Side-chain edits in a minibinder against a Nocardiopsaceae anti-sigma factor antagonist

The starting design was an 80-residue minibinder that set its first helix, several strands and their loops against a largely helical face of an anti-sigma factor antagonist from Nocardiopsaceae. All structures and effects on binding were computed, and none was tested by experiment.

Target sequence: MHRLGLSTRVENHSVIVSVEGDLDIATADDLHEHVLSAIDKHGPWLILDLTGLEFMDSSGLNVVINAYRSVKEHGGSLALAAPNERVTKVVRLVGLHRQVPVHNSVSAAVNAMELLESKQQAG

Starting design: SALSAKELFELMKEFGGYEIEYSDEEIEEGEEYDLEANGEKFYVKLVDDNLYIYDEEDDELLFVMPFDKDGNFFKLKKRQ

The two are predicted to dock like this:
């Protein structure tokens, strides 16, 4: 049985969703539902913590893209934190890194997200 | 659900801002082809209606996606 480890925490104004395991056709819907719930409860400043993510196929990529679109629709932003080399190369293959910041650590992603939110609020 | 080849191409166009052209004349089962996207170099192999995409430097399988036989989504050059 495939299992995806998901947890949510809030740091400042950022919602951090941590993902462990493989993100594929068997697990993608779990992440999708978890992310939508997290955004609804805590807001659209979303960080996906990919520290524990081993593999992502096109089903998983689709969930990440839908998350991006959802937060943009709600006036927020998406960032990715700590992807491994394999996942990083997939992100670069599709060009997602050009629109979605990729950070080496969750703390770096949080700091950048706070700055981004601050600039949008200063409007 | 999984992204189709067409959907992936539209995503790459949207995010990457690159034009990628695909020639469908000579993609042969099991043969390797070069792919360059967003400044990165890969190679691909068609197996059973799927494209297997590998890192050119270490031969690591990075991604598998459905292949659209009627599509012209990627410009591919047969590997030497």
């Amino acid at each position: 049985m495939h299992r995806l480890g998901l947890s949510t925490r809030v740091e400042n104004h950022s919602v951090i969703v941590s993902v462990e395991g493989d993100l594929d056709i068997a697990t993608a819907d779990d992440l999708h539902e978890h992310v939508l719930s997290a955004i609804d409860k805590h807001g659209p400043w979303l960080i996906l913590d990919l520290t524990g993510l081993e593999f992502m196929d096109s089903s998983g990529l689709n969930v990440v893209i839908n998350a991006y679109r959802s937060v943009k629709e709600h006036g927020g932003s998406l960032a990715l934190a700590a992807p491994n080399e394999r996942v990083t190369k997939v992100v670069r293959l599709v060009g997602l890194h050009r629109q979605v910041p990729v950070h080496n650590s969750v703390s770096a992603a949080v700091n950048a997200m706070e700055l981004l939110e601050s600039k949008q609020q200063a409007g | 659900s999984a992204l189709s080849a067409k959907e992936l191409f539209e995503l790459m166009k949207e995010f990457g801002g690159y034009e990628i052209e695909y020639s469908d004349e000579e993609i042969e089962e099991g043969e390797e082809y070069d792919l360059e996207a967003n400044g990165e170099k890969f190679y691909v192999k068609l197996v059973d209606d799927n494209l297997y995409i590998y890192d050119e430097e270490d031969d690591e399988l990075l991604f598998v996606m459905p292949f659209d036989k009627d599509g012209n989504f990627f410009k591919l050059k047969k590997r030497q």

The binder's Leu11, Met12 and Phe15 covered a mostly nonpolar target patch that included Ile65, Tyr68, Leu93 and Val94, while its Phe42, Ile53 and Phe63 converged on Leu93. Nearby, binder Asp55, Glu60 and Leu62 met the target's basic pair, Arg86 and Lys89. All edits refer to binder positions. Each mutant was made from and compared with the current lead, initially the starting design.

1. L3A+M12E came out behind in the prediction. Leu3 had rested against target Leu61 and Asn62, and Met12 against target Leu93 and Val94; neither replacement kept a steady contact. Alanine was probably too short, and glutamate poorly suited to a nonpolar surface, although their effects could not be separated.

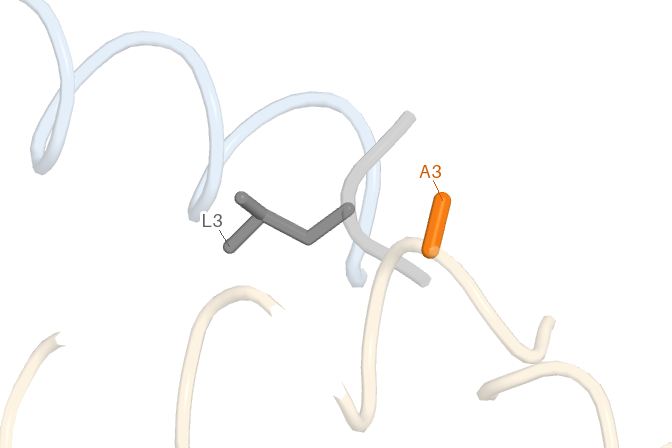
L3A, with the old binder laid onto the new pose, the old side chain in gray and the new in orange; target residues, blue in the close-ups, are here too distant to be drawn. Each close-up shows one of several predicted models, with close polar atoms joined by dashes; some don't hold up in repeat predictions, and the text doesn't count them.

2. S1N+A2E+F15Q was about level with the starting design by the score and was not kept. Gln15 still met target Gly95 and Gln99 but lost the ring's contacts with Ile65, Tyr68 and Leu96. At the binder's N-terminus, Asn1 made a backbone hydrogen bond to target Asn62, and Glu2 reached target Ile25 and hydrogen-bonded to Ser59. These additions may have offset the lost packing.

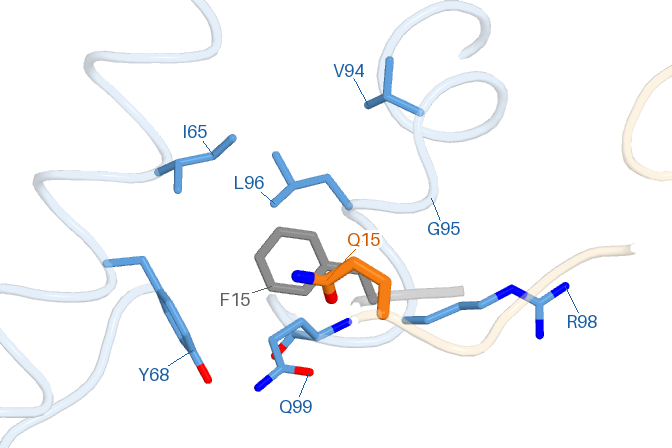
F15Q with target Ile65, Tyr68, Gly95, Leu96 and Gln99.

3. L11I+F42Y was predicted to bind more tightly and became the current lead. Ile11 in the first helix lay against target Ile65, and Tyr42 in the second strand against target Leu93, as their predecessors had. Both edits preserved a nonpolar packing surface, but the unchanged contacts did not explain the gain.

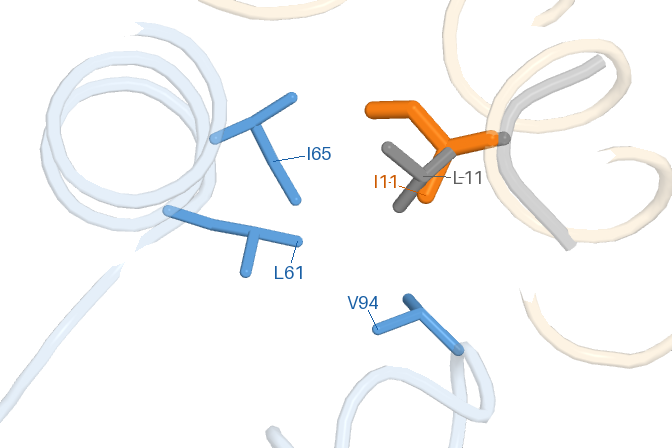
L11I with target Leu61, Ile65 and Val94.

4. I27P+A37V gave a predicted gain, and both edits were carried forward. In the first strand, Ala37 had only grazed target Leu93, whereas valine settled against it, plausibly filling spare room with its extra methyl groups. Loop position 27 had no steady target contact before or after, though proline could have acted through the fold. Binder Tyr18 also gained a hydrogen bond to the backbone of target Arg92.

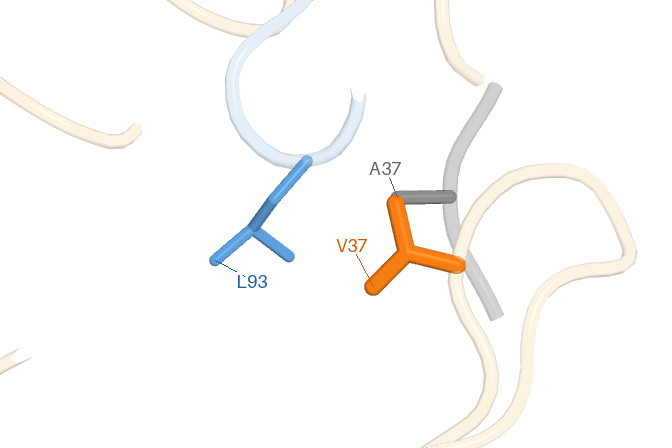
A37V beside target Leu93.

5. E60D+P66Q produced a large predicted loss. The loop residue Glu60 had formed a salt bridge with target Arg86, but aspartate, a methylene shorter, scarcely reached it, suggesting that charge without length was insufficient. Gln66 gave up proline's marginal contact with target Ser58, and removing the ring may also have loosened the fourth strand.

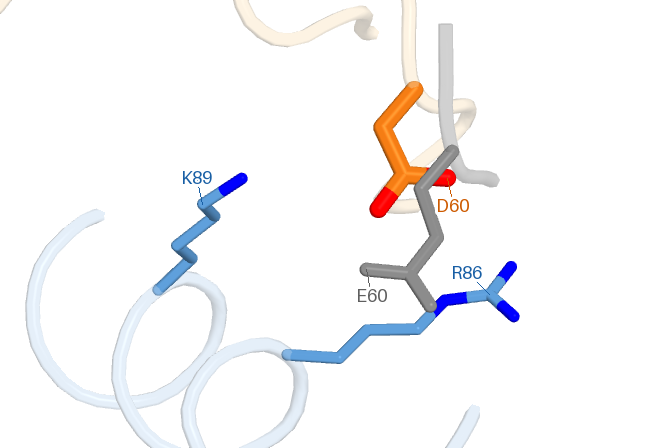
E60D with target Arg86 and Lys89.

6. S1G+E7Q was inferior by the score. Gly1 retained serine's backbone hydrogen bond to target Asn62, and helix position 7 had no steady target contact in either form. The edited sites thus offered no explanation, although elsewhere binder Leu61 parted from target Phe55, and binder Phe63 from target Leu93.

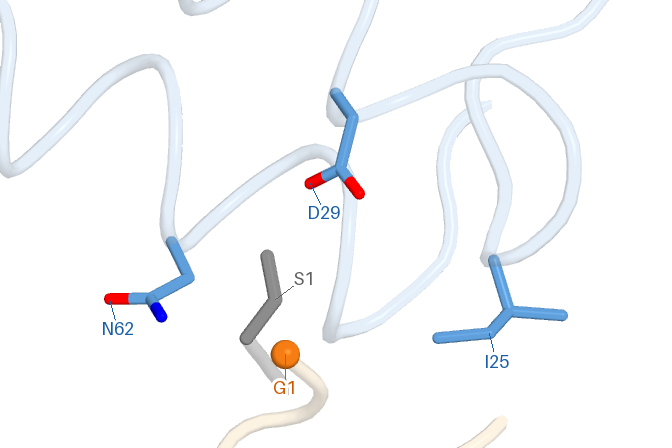
S1G with target Ile25, Asp29 and Asn62.

7. D55H+L62Y fell far behind in the prediction. Asp55 in the third strand had formed a salt bridge with target Lys89, whereas histidine, lacking the negative charge, made no lasting contact. In the fourth strand, Leu62 had lain against both target Arg86 and Lys89, but tyrosine kept only Lys89. Lost charge pairing and an ill-fitting ring could each have contributed.

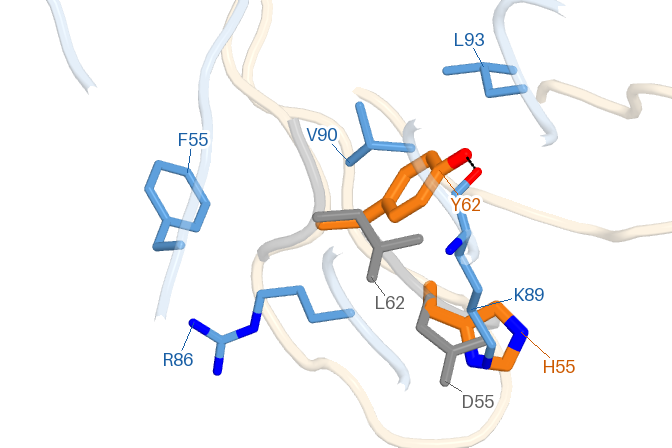
L62Y and D55H with target Phe55, Arg86, Lys89, Val90 and Leu93.

8. M12W+M65L was predicted to bind more weakly. Trp12 kept methionine's contact with target Val94 and added a hydrogen bond to the backbone of Leu93, while position 65 still only brushed target Ser58. However, binder Tyr18 lost its hydrogen bond to target Arg92 and its contact with Gly95. The bulky indole may have disturbed its neighbors enough to outweigh the new bond.

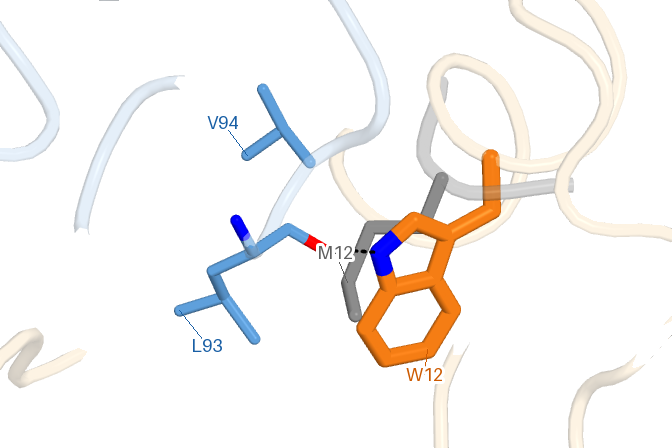
M12W beside target Leu93 and Val94.

9. L62D+P66Q was far inferior by the score. Asp62 gained a salt bridge with target Arg86 and a contact with Phe55, but gave up leucine's packing against Arg86 and Lys89. These basic side chains have long nonpolar stems, which may favor a hydrophobic partner here. Because P66Q had also accompanied the large loss in mutant 5, aspartate could not be held solely responsible.

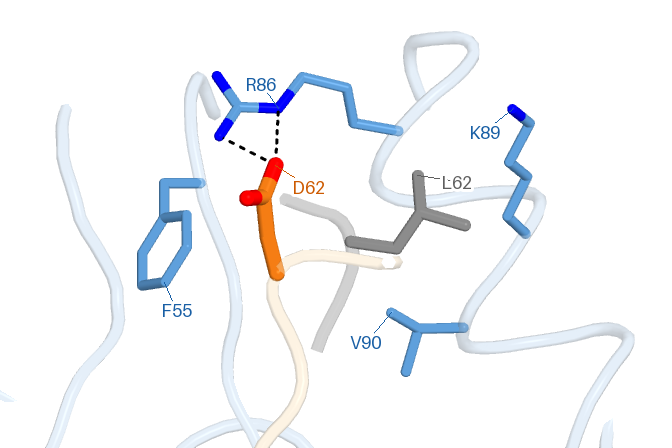
L62D with target Phe55, Arg86, Lys89 and Val90.

10. For A2T+E40W, the prediction was a loss. Position 2 exchanged faint contacts with target Ser59 and Asn62 for an equally faint one with Ile25. In the second strand, Trp40 leaned on target Arg92, where Glu40 had no steady contact in the current lead. The contacts did not account for the result.

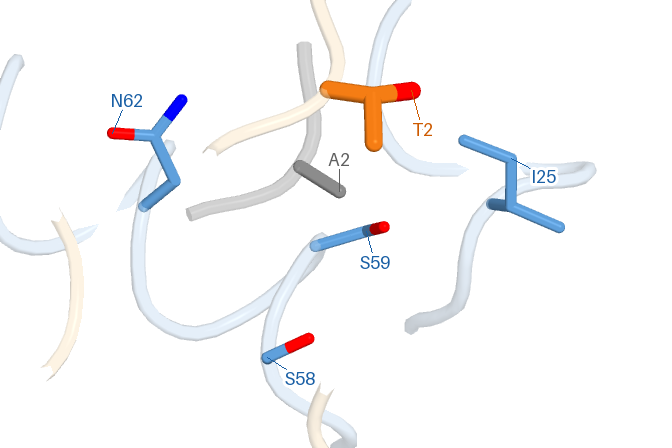
A2T with target Ile25, Ser58, Ser59 and Asn62.

11. S1P+F15I+M65V came out behind in the prediction. Ile15 stayed against target Tyr68 and Leu96 and made a backbone hydrogen bond to Gln99, but no longer reached Ile65. Pro1 preserved the backbone bond to target Asn62, and position 65 remained marginal. Isoleucine probably spanned the patch less well than the ring, although binder Val37 also lost its hold on target Leu93.

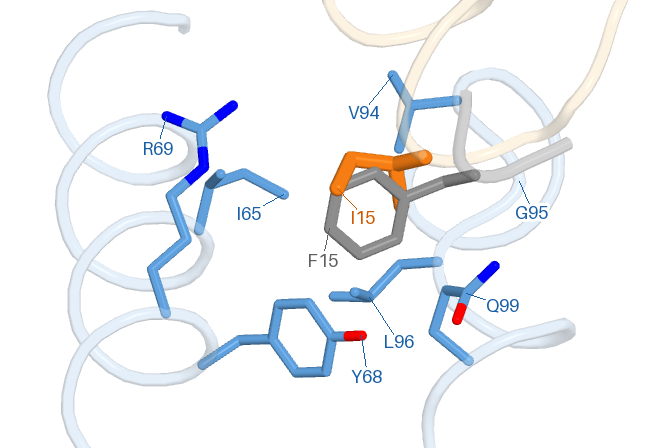
F15I with target Ile65, Tyr68, Leu96 and Gln99.

12. With S1Q+Y18L+V64H, binding was predicted to weaken. From its loop, Tyr18 had hydrogen-bonded to the backbone of target Arg92 and contacted Val94, Gly95 and Arg98; leucine, shorter and without a hydroxyl, kept none of this. Gln1 lost the backbone bond to target Asn62, and His64 the main-chain bond with target Ser58. Any of these missing bonds could have mattered.

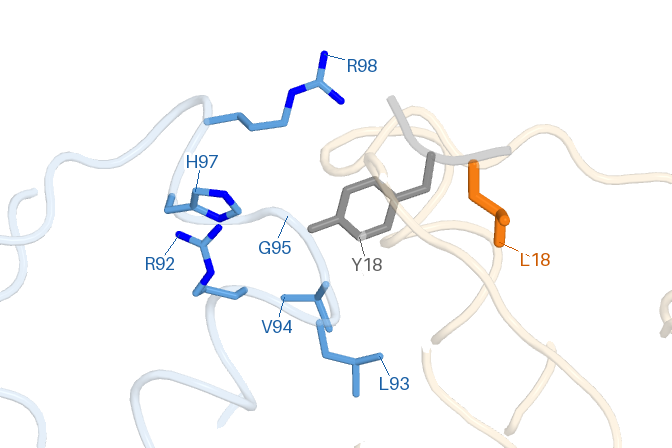
Y18L with target Arg92, Val94, Gly95 and Arg98.

13. E14D+I53V was inferior to the current lead by the score. Helix position 14 only skimmed target Gln99 with either acid. In the third strand, Ile53 had pressed against target Leu93, which the smaller valine hardly reached. Thinner packing around that leucine seemed the likelier cause.

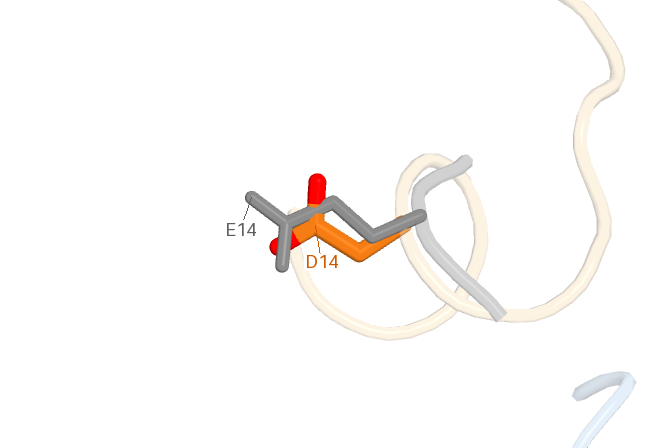
E14D, with no target residue near enough to be drawn.

14. F15E+D58F was predicted to bind much more weakly. Glu15 engaged only target Gln99, abandoning Ile65, Tyr68 and Leu96, while loop position 58 remained at the fringe of target Lys89. Glutamine had shed the same contacts in mutant 2 without a net loss. The difference might reflect a charge beside the nonpolar patch, the absence of compensating edits, or the replacement of Asp58 near a lysine.

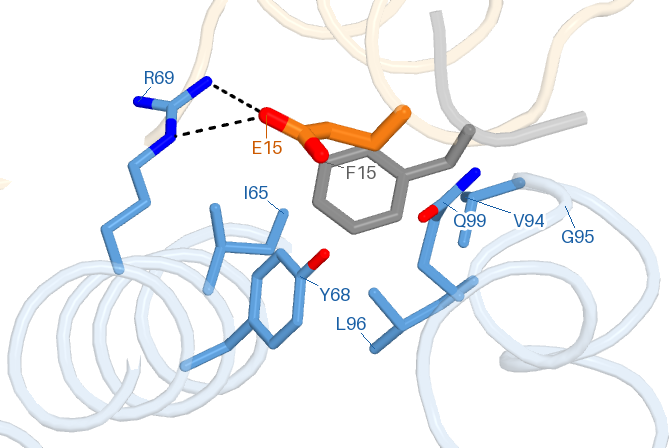
F15E with target Ile65, Tyr68, Leu96 and Gln99.

15. I53V+L61F+L62I came out far behind in the prediction. In the current lead, Ile53 met target Leu93, binder Leu61 touched target Phe55 and made a backbone hydrogen bond to Arg86, and Leu62 lay along target Arg86 and Lys89. The mutant could not be placed reliably on the target, so its contacts could not be interpreted. Keeping all three positions hydrophobic was evidently not enough.

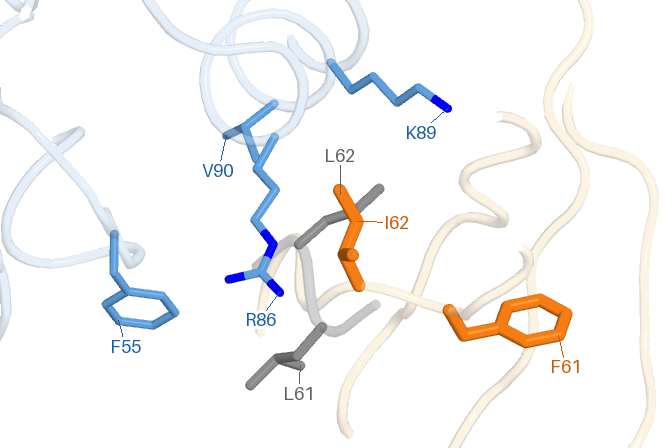
L62I and L61F with target Phe55, Arg86, Lys89 and Val90.

16. I11L+V37I+K77E brought a predicted loss. Leu11 contacted target Ile65 as isoleucine had, and loop position 77 had no steady target contact with either charge. Ile37, although larger than valine, retained only a glancing contact with target Leu93. Together with mutant 4, this suggested that valine was the best-fitting size tried, though reversing the earlier edit at position 11 may also have counted.

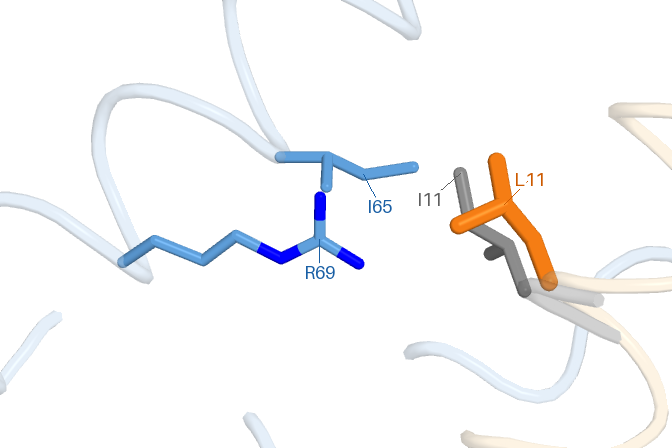
I11L with target Ile65 and Arg69.

17. M12F+L62M+V64N came out ahead in the prediction and became the current lead. Phe12 covered both target Leu93 and Val94, where methionine in the preceding lead had met only Val94. Met62 preserved the packing against target Arg86 and Lys89, perhaps because its flexible chain could follow their stems. Asn64 kept the main-chain bond with target Ser58 and added a further backbone hydrogen bond to it. Binder Tyr18 lost its bond to target Arg92 here too, so that bond was not essential. No single edit could be credited.

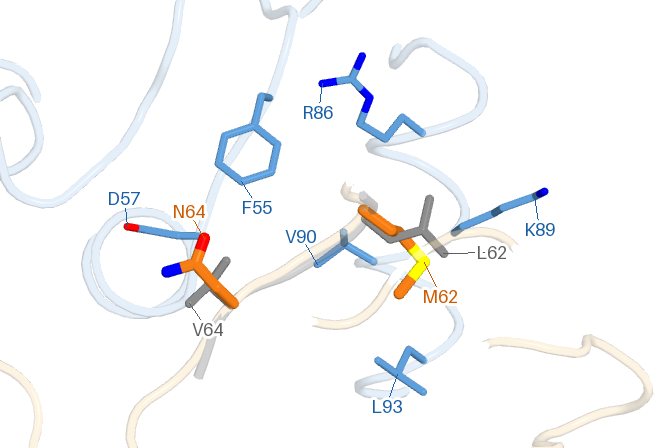
L62M and V64N with target Phe55, Asp57, Arg86, Lys89, Val90 and Leu93.

Mutant 17 was the best design overall. It carried L11I+M12F+I27P+A37V+F42Y+L62M+V64N, was far superior to the starting design by the score, and had a confidently modeled interface.

Final design: SALSAKELFEIFKEFGGYEIEYSDEEPEEGEEYDLEVNGEKYYVKLVDDNLYIYDEEDDELMFNMPFDKDGNFFKLKKRQ

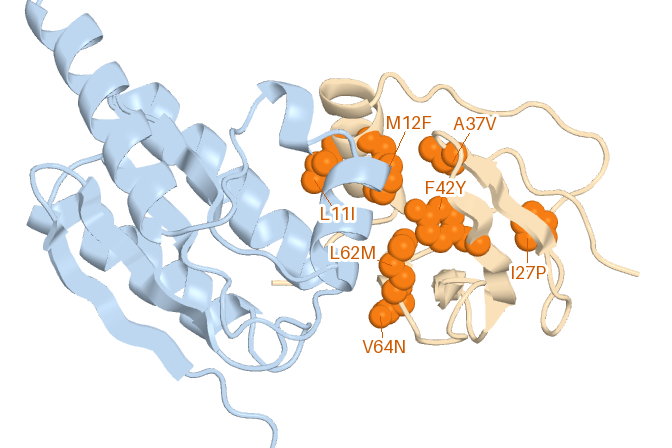
The whole final complex, with the target in pale blue, the binder in pale orange and side chains that differ from the start as orange spheres.

Because edits always came in groups, the preferences of individual positions remained inferences. The predictions favored well-fitted nonpolar cover for target Ile65, Tyr68, Leu93 and Val94, supplied by binder Ile11, Phe12, Phe15 and Val37, with Tyr42 and Ile53 retained nearby. At target Arg86 and Lys89, they favored the binder acids Glu60 and Asp55, together with leucine or methionine at position 62. Binder Phe63 and Asn64 held the region around target Ser58, and binder Tyr18 offered a hydrogen bond to the target backbone. The predictions disfavored mutants with an acid at binder position 12, 15 or 62, a bulky Trp12 or Tyr62, a shorter side chain at 3, 18, 53 or 60, or a replacement for Asp55 or Pro66. A new hydrogen bond or salt bridge did not ensure a predicted gain when existing packing was lost.